Interviewer: The target is a GNAT superfamily N-acetyltransferase from an unclassified Dysgonomonas, possibly just one domain of it.

Target sequence: MDGIRDARINDTQEIANLLEQLGYAKPIDFVEKQLAKMLSDNSYKVIVYEQDGKAIALMTIHFYWQIGYEGEFANIGFFVVDSSVRSKGIGRLMEEYCTALATERACAMIELYSNEKRLDAHRFYERQGYKSYEKFFVKEIDKTE

Starting design, an 81-residue minibinder: SEELERAIREATEAIIERLEEILKVYKALRRVIAELRRVPDKGSREYRELEQQAKRATGRIMVLLVKIRSILVALEDKANQ

Modelled complex:
Amino acid sequence: MDGIRDARINDTQEIANLLEQLGYAKPIDFVEKQLAKMLSDNSYKVIVYEQDGKAIALMTIHFYWQIGYEGEFANIGFFVVDSSVRSKGIGRLMEEYCTALATERACAMIELYSNEKRLDAHRFYERQGYKSYEKFFVKEIDKTE
Amino acid sequence: SEELERAIREATEAIIERLEEILKVYKALRRVIAELRRVPDKGSREYRELEQQAKRATGRIMVLLVKIRSILVALEDKANQ
């Protein structure tokens, strides 16, 4: 049935296609393995928007504790709507669904990291009520130098 | 078209099911709110537990409402094909 739903393992090919649009081209068996792990773990929620039997949008959400807060944090990991889709507002629906899930789980906040050059994504999140406060630092592990 | 009529029937069943659940959750939420009003110490564990129950119920209703809206958007897109 069309609309927002939980991802299923049968969504693997469409999810791989969506990840490729974000620049994350991965072998299908890699995506299947990762999806299976996330679907079996209650701290993750993987949602899709289905249209005509195909998943055309993806959002991954990780719920975790932070020691200084009474509620969990909801982290949006990957969020993409198929670039060929003309339907208005699918991204907004997906974000609003995430907010509802976070509310149901009594989360303290929703967080995500976005490349500073993605101005359209930044404007979208600001319209949805997000604010940018923190710097993001990364250290790669096991990289040979 | 038969495909559109089938989509309407399936969407109708899914929406009704979710509306029935919303009503059930709302009734539970009303009871929790009534209990919150009877707790004199807003700093107590009892108050915080009831408040958490109310937040969860509110979030559940929100989830169901967004799902209904997504079903309606998808049905509208199909009808415009």
């Amino acid at each position: 049935m069309d609309g927002i739903r939980d991802a299923r393992i049968n969504d693997t090919q469409e999810i791989a296609n969506l990840l490729e649009q974000l620049g994350y081209a991965k072998p299908i068996d890699f995506v299947e393995k990762q999806l299976a792990k996330m679907l079996s773990d209650n701290s993750y929620k993987v949602i899709v928007y289905e249209q005509d039997g195909k998943a055309i949008a993806l959002m991954t959400i990780h719920f975790y504790w932070q020691i200084g807060y009474e509620g969990e944090f909801a982290n949006i990991g990957f969020f993409v709507v198929d670039s060929s889709v003309r339907s208005k507002g699918i991204g907004r629906l997906m974000e609003e669904y995430c907010t509802a899930l976070a509310t149901e789980r009594a989360c303290a906040m929703i967080e995500l990291y976005s490349n500073e050059k993605r101005l359209d994504a930044h404007r979208f999140y600001e319209r949805q009520g997000y604010k940018s406060y923190e710097k993001f630092f990364v250290k790669e592990i096991d990289k040979t130098e | 078209s038969e495909e559109l009529e089938r989509a309407i029937r399936e969407a109708t069943e899914a929406i009704i099911e979710r509306l029935e659940e919303i009503l059930k959750v709302y009734k539970a939420l009303r009871r929790v709110i009534a209990e919150l009003r009877r707790v004199p110490d807003k700093g107590s564990r009892e108050y915080r537990e009831l408040e958490q129950q109310a937040k969860r119920a509110t979030g559940r209703i929100m989830v169901l409402l967004v799902k209904i809206r997504s079903i309606l958007v998808a049905l509208e897109d199909k009808a415009n094909q």

How does the binder sit?

Designer: The structures and binding changes here all come from computer prediction, with nothing measured in the lab. The binder mainly uses its second helix. Its M62, V63, V66, K67 and V73 lie along the target helix bearing L93, Y97 and A100, while its R60 and R69 form salt bridges with target E104 and E96. Binder S70 hydrogen-bonds to the backbone of target I4. Near the binder's end, D77 hydrogen-bonds to target S87, and K78 and Q81 meet target D52.

Interviewer: What verdict would you give the binder mutations R56→K and A74→I together?

Designer: Unfavourable; predicted binding goes down. Lysine grazes target E104 much as arginine does. Isoleucine keeps alanine's contact with target D2 and adds Y49 and Q51, but binder R60 loses its salt bridge, V63 leaves target E104, and I71 leaves target M1. The extra bulk may shift the helix, though neither mutation is tested alone.

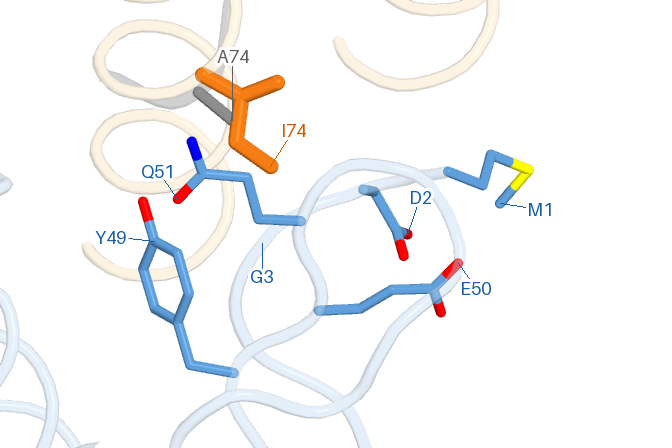
A74→I near target D2, Y49 and Q51, with the old side chain gray, the new one orange and target residues blue. Throughout, dashed lines are the polar contacts of just the one model drawn; the text follows the consensus of the predictions, so the two can differ.

Interviewer: How would V63→L with R69→H change the interaction?

Designer: It would weaken it sharply, by prediction, and no reliable pose emerges. In the incumbent, the best design so far, V63 nestles among target Y97, A100, L101 and E104, and R69 pairs with target E96. Leucine may be too long there, and the shorter, mostly neutral histidine is a poor substitute in a salt bridge. Either could be responsible.

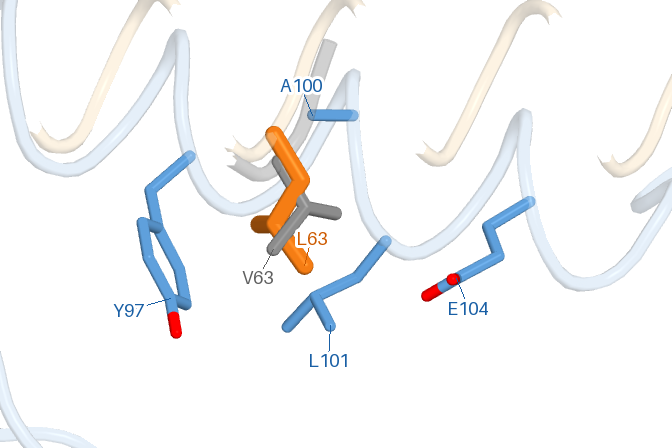
V63→L beside target Y97, A100, L101 and E104.

Interviewer: If I drop V66→I with S70→A from the panel, would I miss a better binder?

Designer: No, predicted binding declines steeply. Isoleucine touches target E96 and Y97, as valine does. Alanine stays against target G3 and I4 but lacks serine's hydroxyl, so the hydrogen bond to the I4 backbone goes. That is a plausible cause, although crowding by isoleucine could contribute.

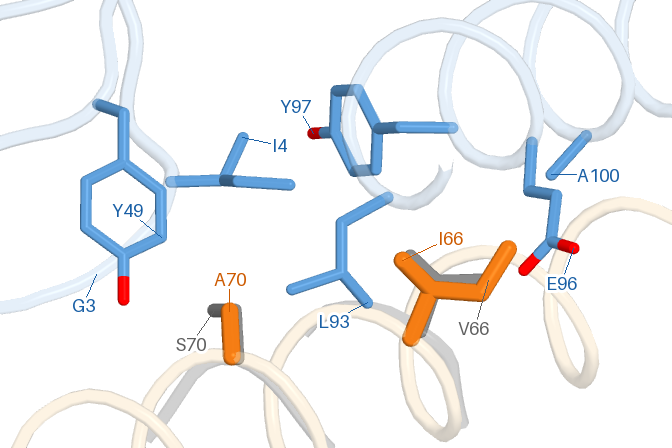
S70→A and V66→I near target G3, I4, E96 and Y97.

Interviewer: So if I introduce K78→Y, does binding go down?

Designer: Yes, it drops a long way in the model. Lysine forms a salt bridge with target D52, whereas the uncharged tyrosine finds no lasting partner. Binder S70 also loses target G3, and V73 loses target L93, suggesting that the charge pair helps seat this end of the helix.

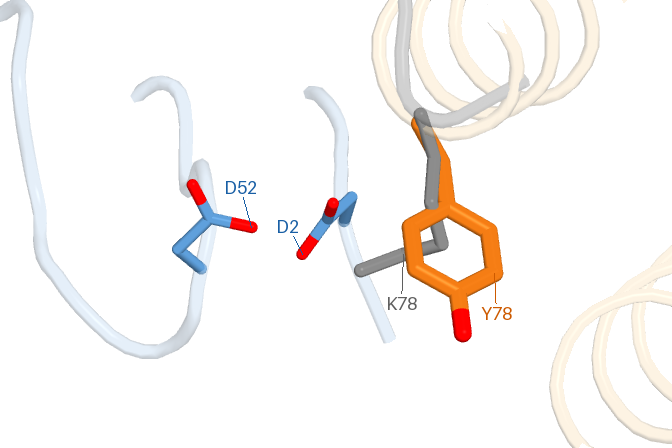
K78→Y near target D2 and D52.

Interviewer: What's your verdict on V63→A with K67→L?

Designer: Favourable; predicted binding goes up, and this variant becomes the incumbent. Alanine retains only target Y97 from valine's contacts. Leucine keeps lysine's contact with Y97 and adds target I4. Binder V66 gains target L93, although R60 loses its salt bridge. A greasy leucine probably suits this nonpolar patch, and alanine may let the helix settle closer, but I can't divide the credit.

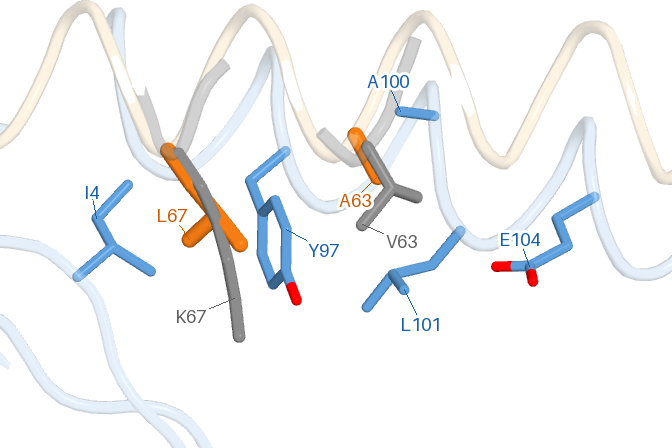
V63→A and K67→L near target I4, Y97, A100, L101 and E104.

Interviewer: How would K78→I change the interaction?

Designer: It would be expected to weaken it. The salt bridge to target D52 disappears, and isoleucine only brushes target D2. As with tyrosine, a nonpolar surface seems to offer little to this acidic corner.

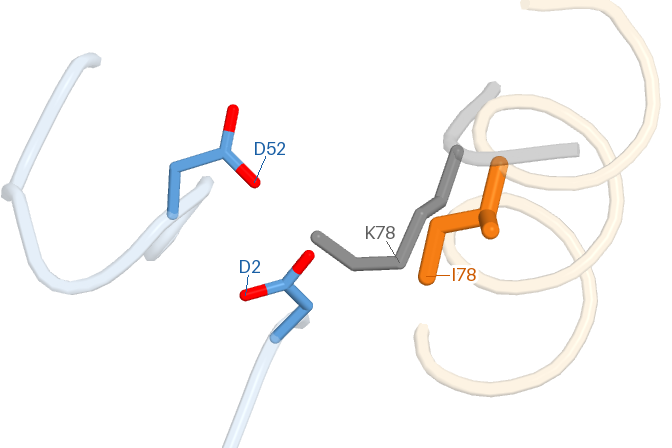
K78→I near target D2 and D52.

Interviewer: Would leaving out K24→R mean missing a better binder?

Designer: No, predicted binding is about the same. Position 24 is on the binder's first helix, where neither side chain has a steady hold on the target. The charge is unchanged too, and the incumbent keeps its lysine.

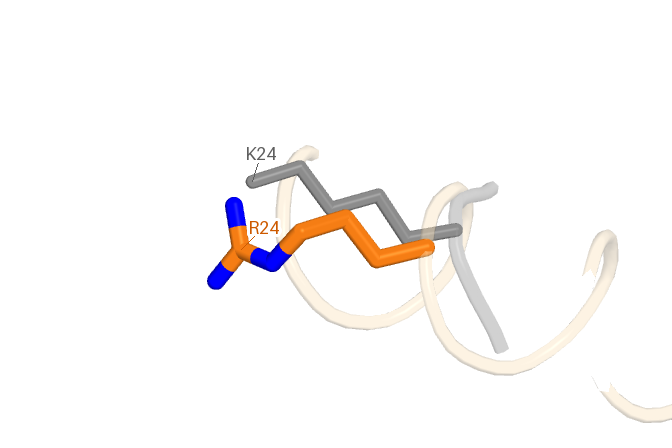
K24→R, with no target residue close enough to draw.

Interviewer: If I introduce binder Q52→M and M62→A, does binding go down?

Designer: No, it holds steady in the prediction, so the incumbent stays. Methionine at 52 rests against target A106, which glutamine only skims. At 62, contact with target A100 and T103 shrinks to a light touch on A100. The gain and loss may cancel, or both may matter little.

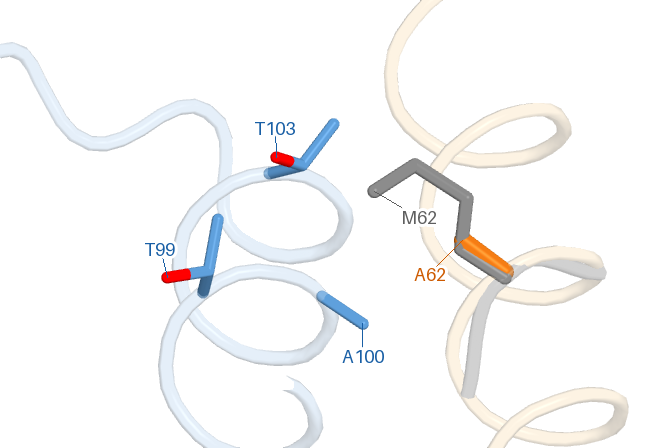
M62→A near target T99, A100 and T103.

Interviewer: What verdict does L67→A with K78→A get?

Designer: Strongly unfavourable; predicted binding falls far. Alanine at 67 scarcely reaches target I4 and Y97, which leucine covers. Alanine at 78 gives up the salt bridge to target D52, and binder Q81 loses its hydrogen bond there too. Nonpolar packing and polar anchoring go together, so their shares are unknown.

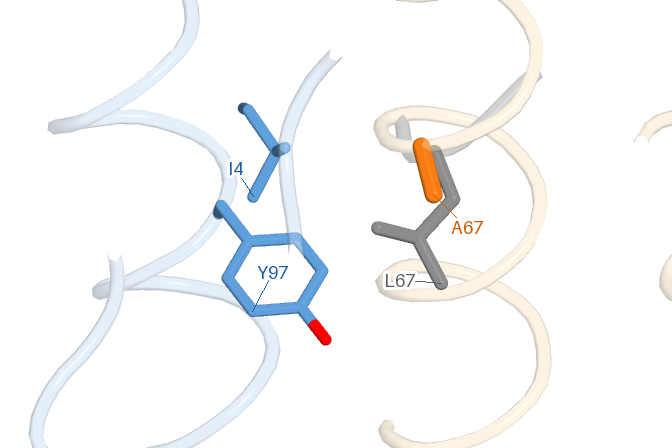
L67→A near target I4 and Y97.

Interviewer: What would A57→P do to the interaction?

Designer: It would strengthen it, according to the model, making this variant the incumbent. Neither alanine nor proline has steady target contact, so the contacts don't explain the gain. Proline usually disrupts a helix, and a bend in the binder's second helix might improve the fit, but that is conjecture.

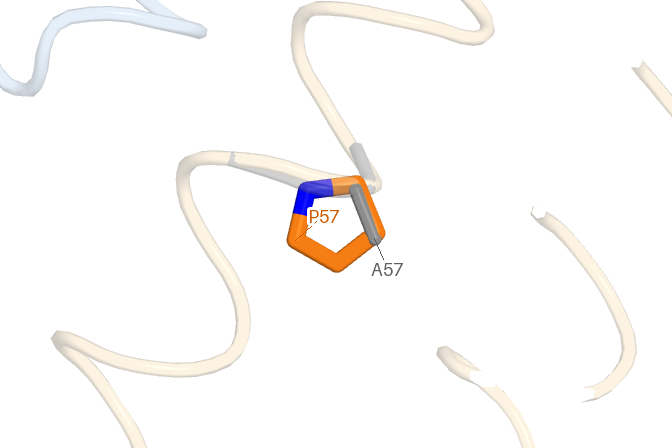
A57→P, with no target residue near enough to show.

Interviewer: Suppose I skip V66→Y with S70→W. Do I miss a better binder?

Designer: No, predicted binding declines drastically, and the model can't place the binder with confidence. V66 fits against target L93, E96 and Y97, and S70 lies close enough to bond with the target's backbone. Aromatic rings probably overfill these spaces, and tryptophan also removes the serine hydroxyl.

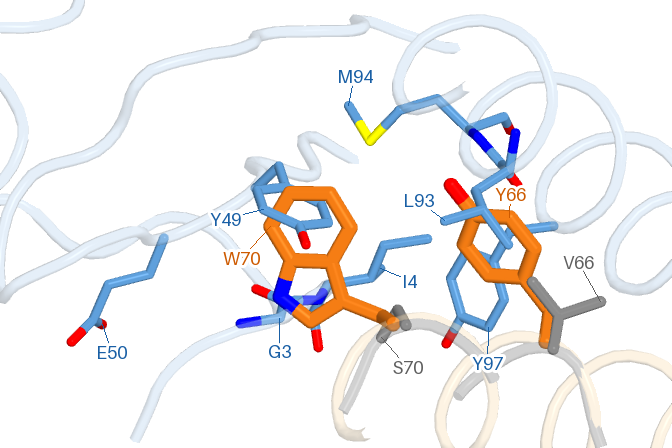
S70→W and V66→Y, laid onto the earlier design's pose, near target G3, I4, Y49, L93 and Y97.

Interviewer: If I introduce K24→R now that P57 is present, does binding go down?

Designer: No, it is expected to hold steady. Both lysine and arginine again stay clear of the interface, and the incumbent is unchanged.

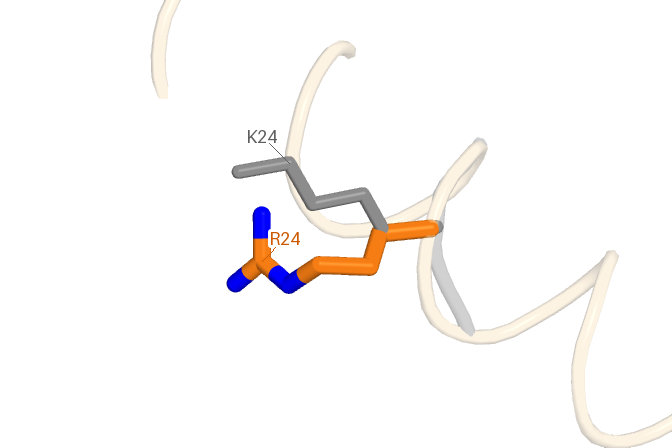
K24→R, again with no target residue in drawing range.

Interviewer: How do you judge G59→H with L67→I?

Designer: Very unfavourable; computed binding goes well down. Glycine lies just within reach of target A100, T103 and E104. Histidine presses on T103 and E104, and binder A74 gains target Y49, but K55 leaves target A106 and M62 leaves target A100 and T103. Isoleucine keeps leucine's partners, target I4 and Y97. I suspect the ring props the helices apart, though isoleucine's different branching could also matter.

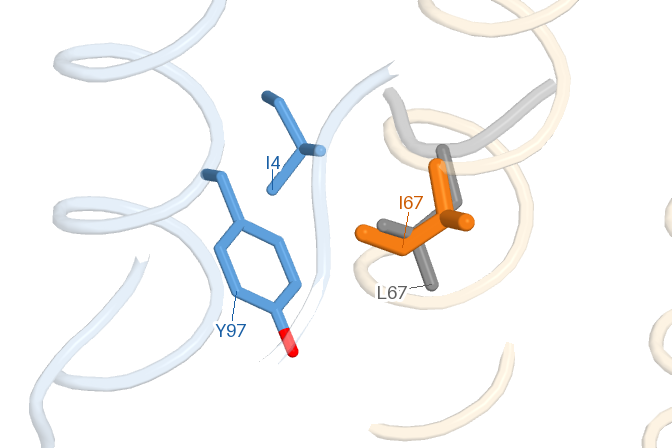
L67→I beside target I4 and Y97.

Interviewer: How would G59→F with D77→H change the interaction?

Designer: It would weaken it greatly, by prediction. Phenylalanine meets target T103 and E104, and binder K55 and M62 lose the same contacts as with histidine at 59. At 77, the hydrogen bond to target S87 gives way to a hydrogen bond and packing with target Q51. The repeated displacement suggests 59 has little room, but the mutation at 77 may share the blame.

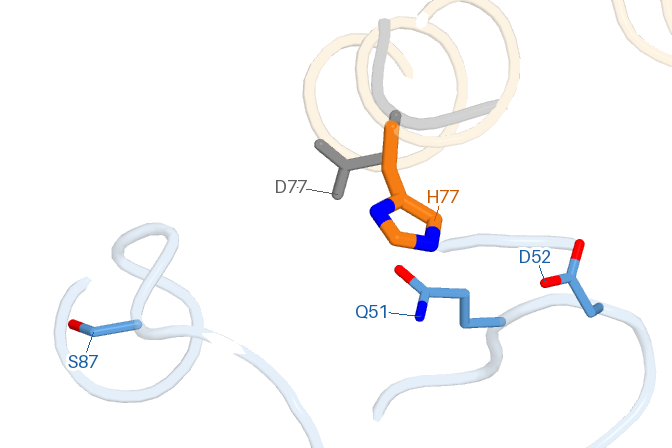
D77→H near target Q51, D52 and S87.

Interviewer: Would dropping A63→E with V73→I cost me a better binder?

Designer: No, predicted binding declines a great deal. Glutamate keeps alanine's contact with target Y97, hydrogen-bonds to it and reaches target L101, but brings negative charge close to target E104. Isoleucine touches target L93, as valine does. Binder K78 gains a salt bridge to target D2, and R69 escapes the like charge of target R92, yet the variant still loses. Repulsion or crowding at 63 seems likely, though it isn't isolated.

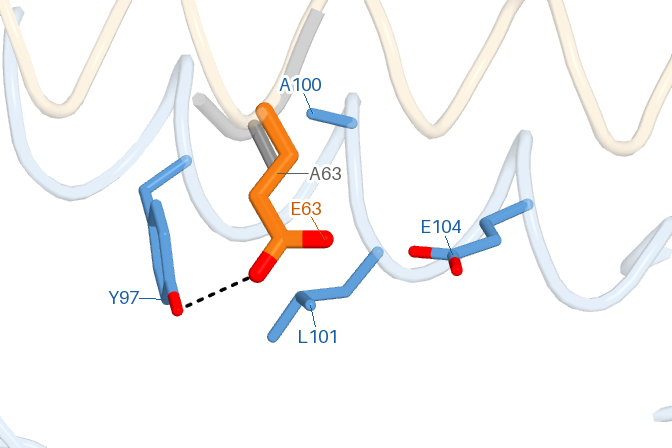
A63→E among target Y97, A100, L101 and E104.

Interviewer: So if I introduce R60→Y and R69→I, does binding go down?

Designer: Yes, it drops in the model. Tyrosine makes only glancing contact with target E104, which arginine leans against. Isoleucine at 69 keeps target L93 and removes the positive charge near target R92, but forfeits the salt bridge to target E96. This acidic helix face appears to prefer the arginines, though I can't say which matters more.

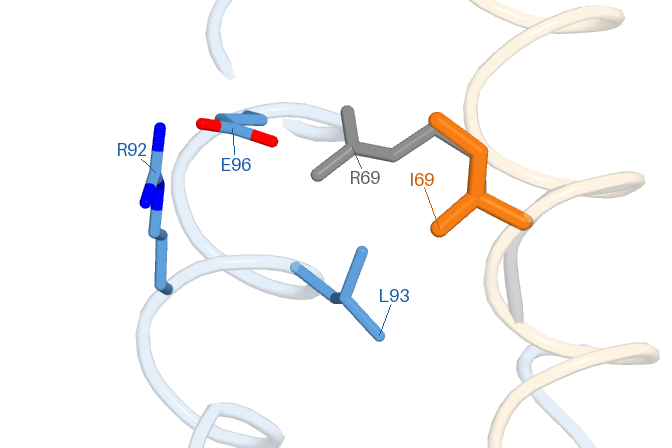
R69→I near target R92, L93 and E96.

Interviewer: What verdict would you give Q53→A?

Designer: Neutral; predicted binding is flat, and the incumbent stays. Although position 53 is on the binder's second helix, neither glutamine nor alanine engages the target steadily, so trimming it removes no interface.

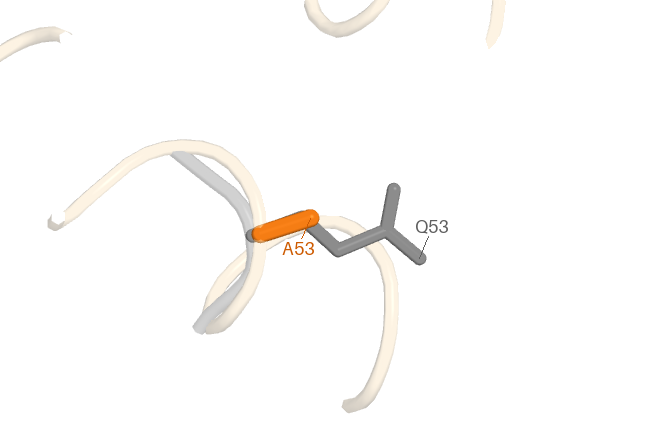
Q53→A, with no target residue close enough to appear.

Interviewer: How would A63→M change the interaction?

Designer: It would weaken it, the model predicts. Methionine keeps target Y97 and adds L101, but binder S70 loses contact with target G3. This mutation stands alone and carries no charge, so size is the likely problem: filling space here may disturb the fit farther along.

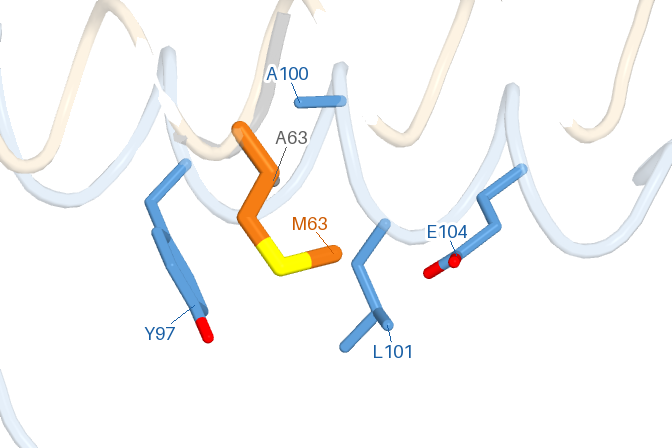
A63→M among target Y97, A100, L101 and E104.

Interviewer: Which design comes out best overall?

Designer: The one carrying V63→A, K67→L and A57→P. It is predicted to bind better than the start, with a confidently modelled interface.

Final sequence: SEELERAIREATEAIIERLEEILKVYKALRRVIAELRRVPDKGSREYRELEQQAKRPTGRIMALLVLIRSILVALEDKANQ

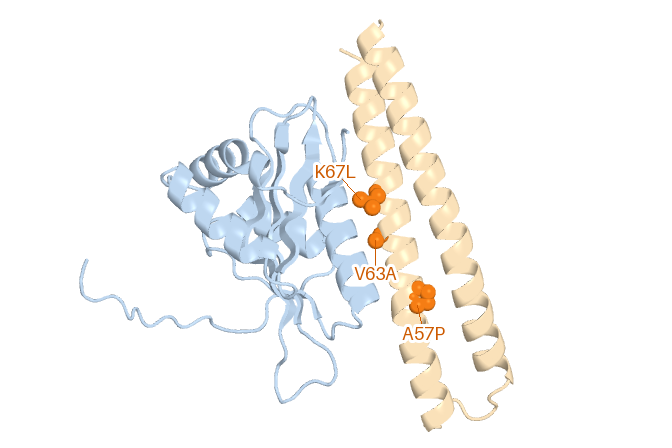
The final complex, with the target pale blue, the binder pale orange and side chains that differ from the start as orange spheres.

Interviewer: What does this target want from a binder?

Designer: The predictions favor a close-fitting helix with modest nonpolar side chains in the middle: alanine at binder position 63 against target Y97, valine at 66 and 73 against target L93, and leucine at 67 spanning target I4 and Y97. Around these, they favor binder S70 bonding to the target's I4 backbone, R69 paired with target E96, D77 with target S87, and K78 with target D52. Proline at 57 helps for reasons the contacts leave open, while binder positions 24 and 53 tolerate the mutations tried.

The clearest things to avoid are losing the lysine at 78 and putting a long side chain at 63. Rings at 59, 66 or 70 and a negative charge near target E104 also look risky, though that evidence comes from paired mutations. Here, added contacts often come with weaker predicted binding, so check what a larger side chain displaces along the rest of the helix.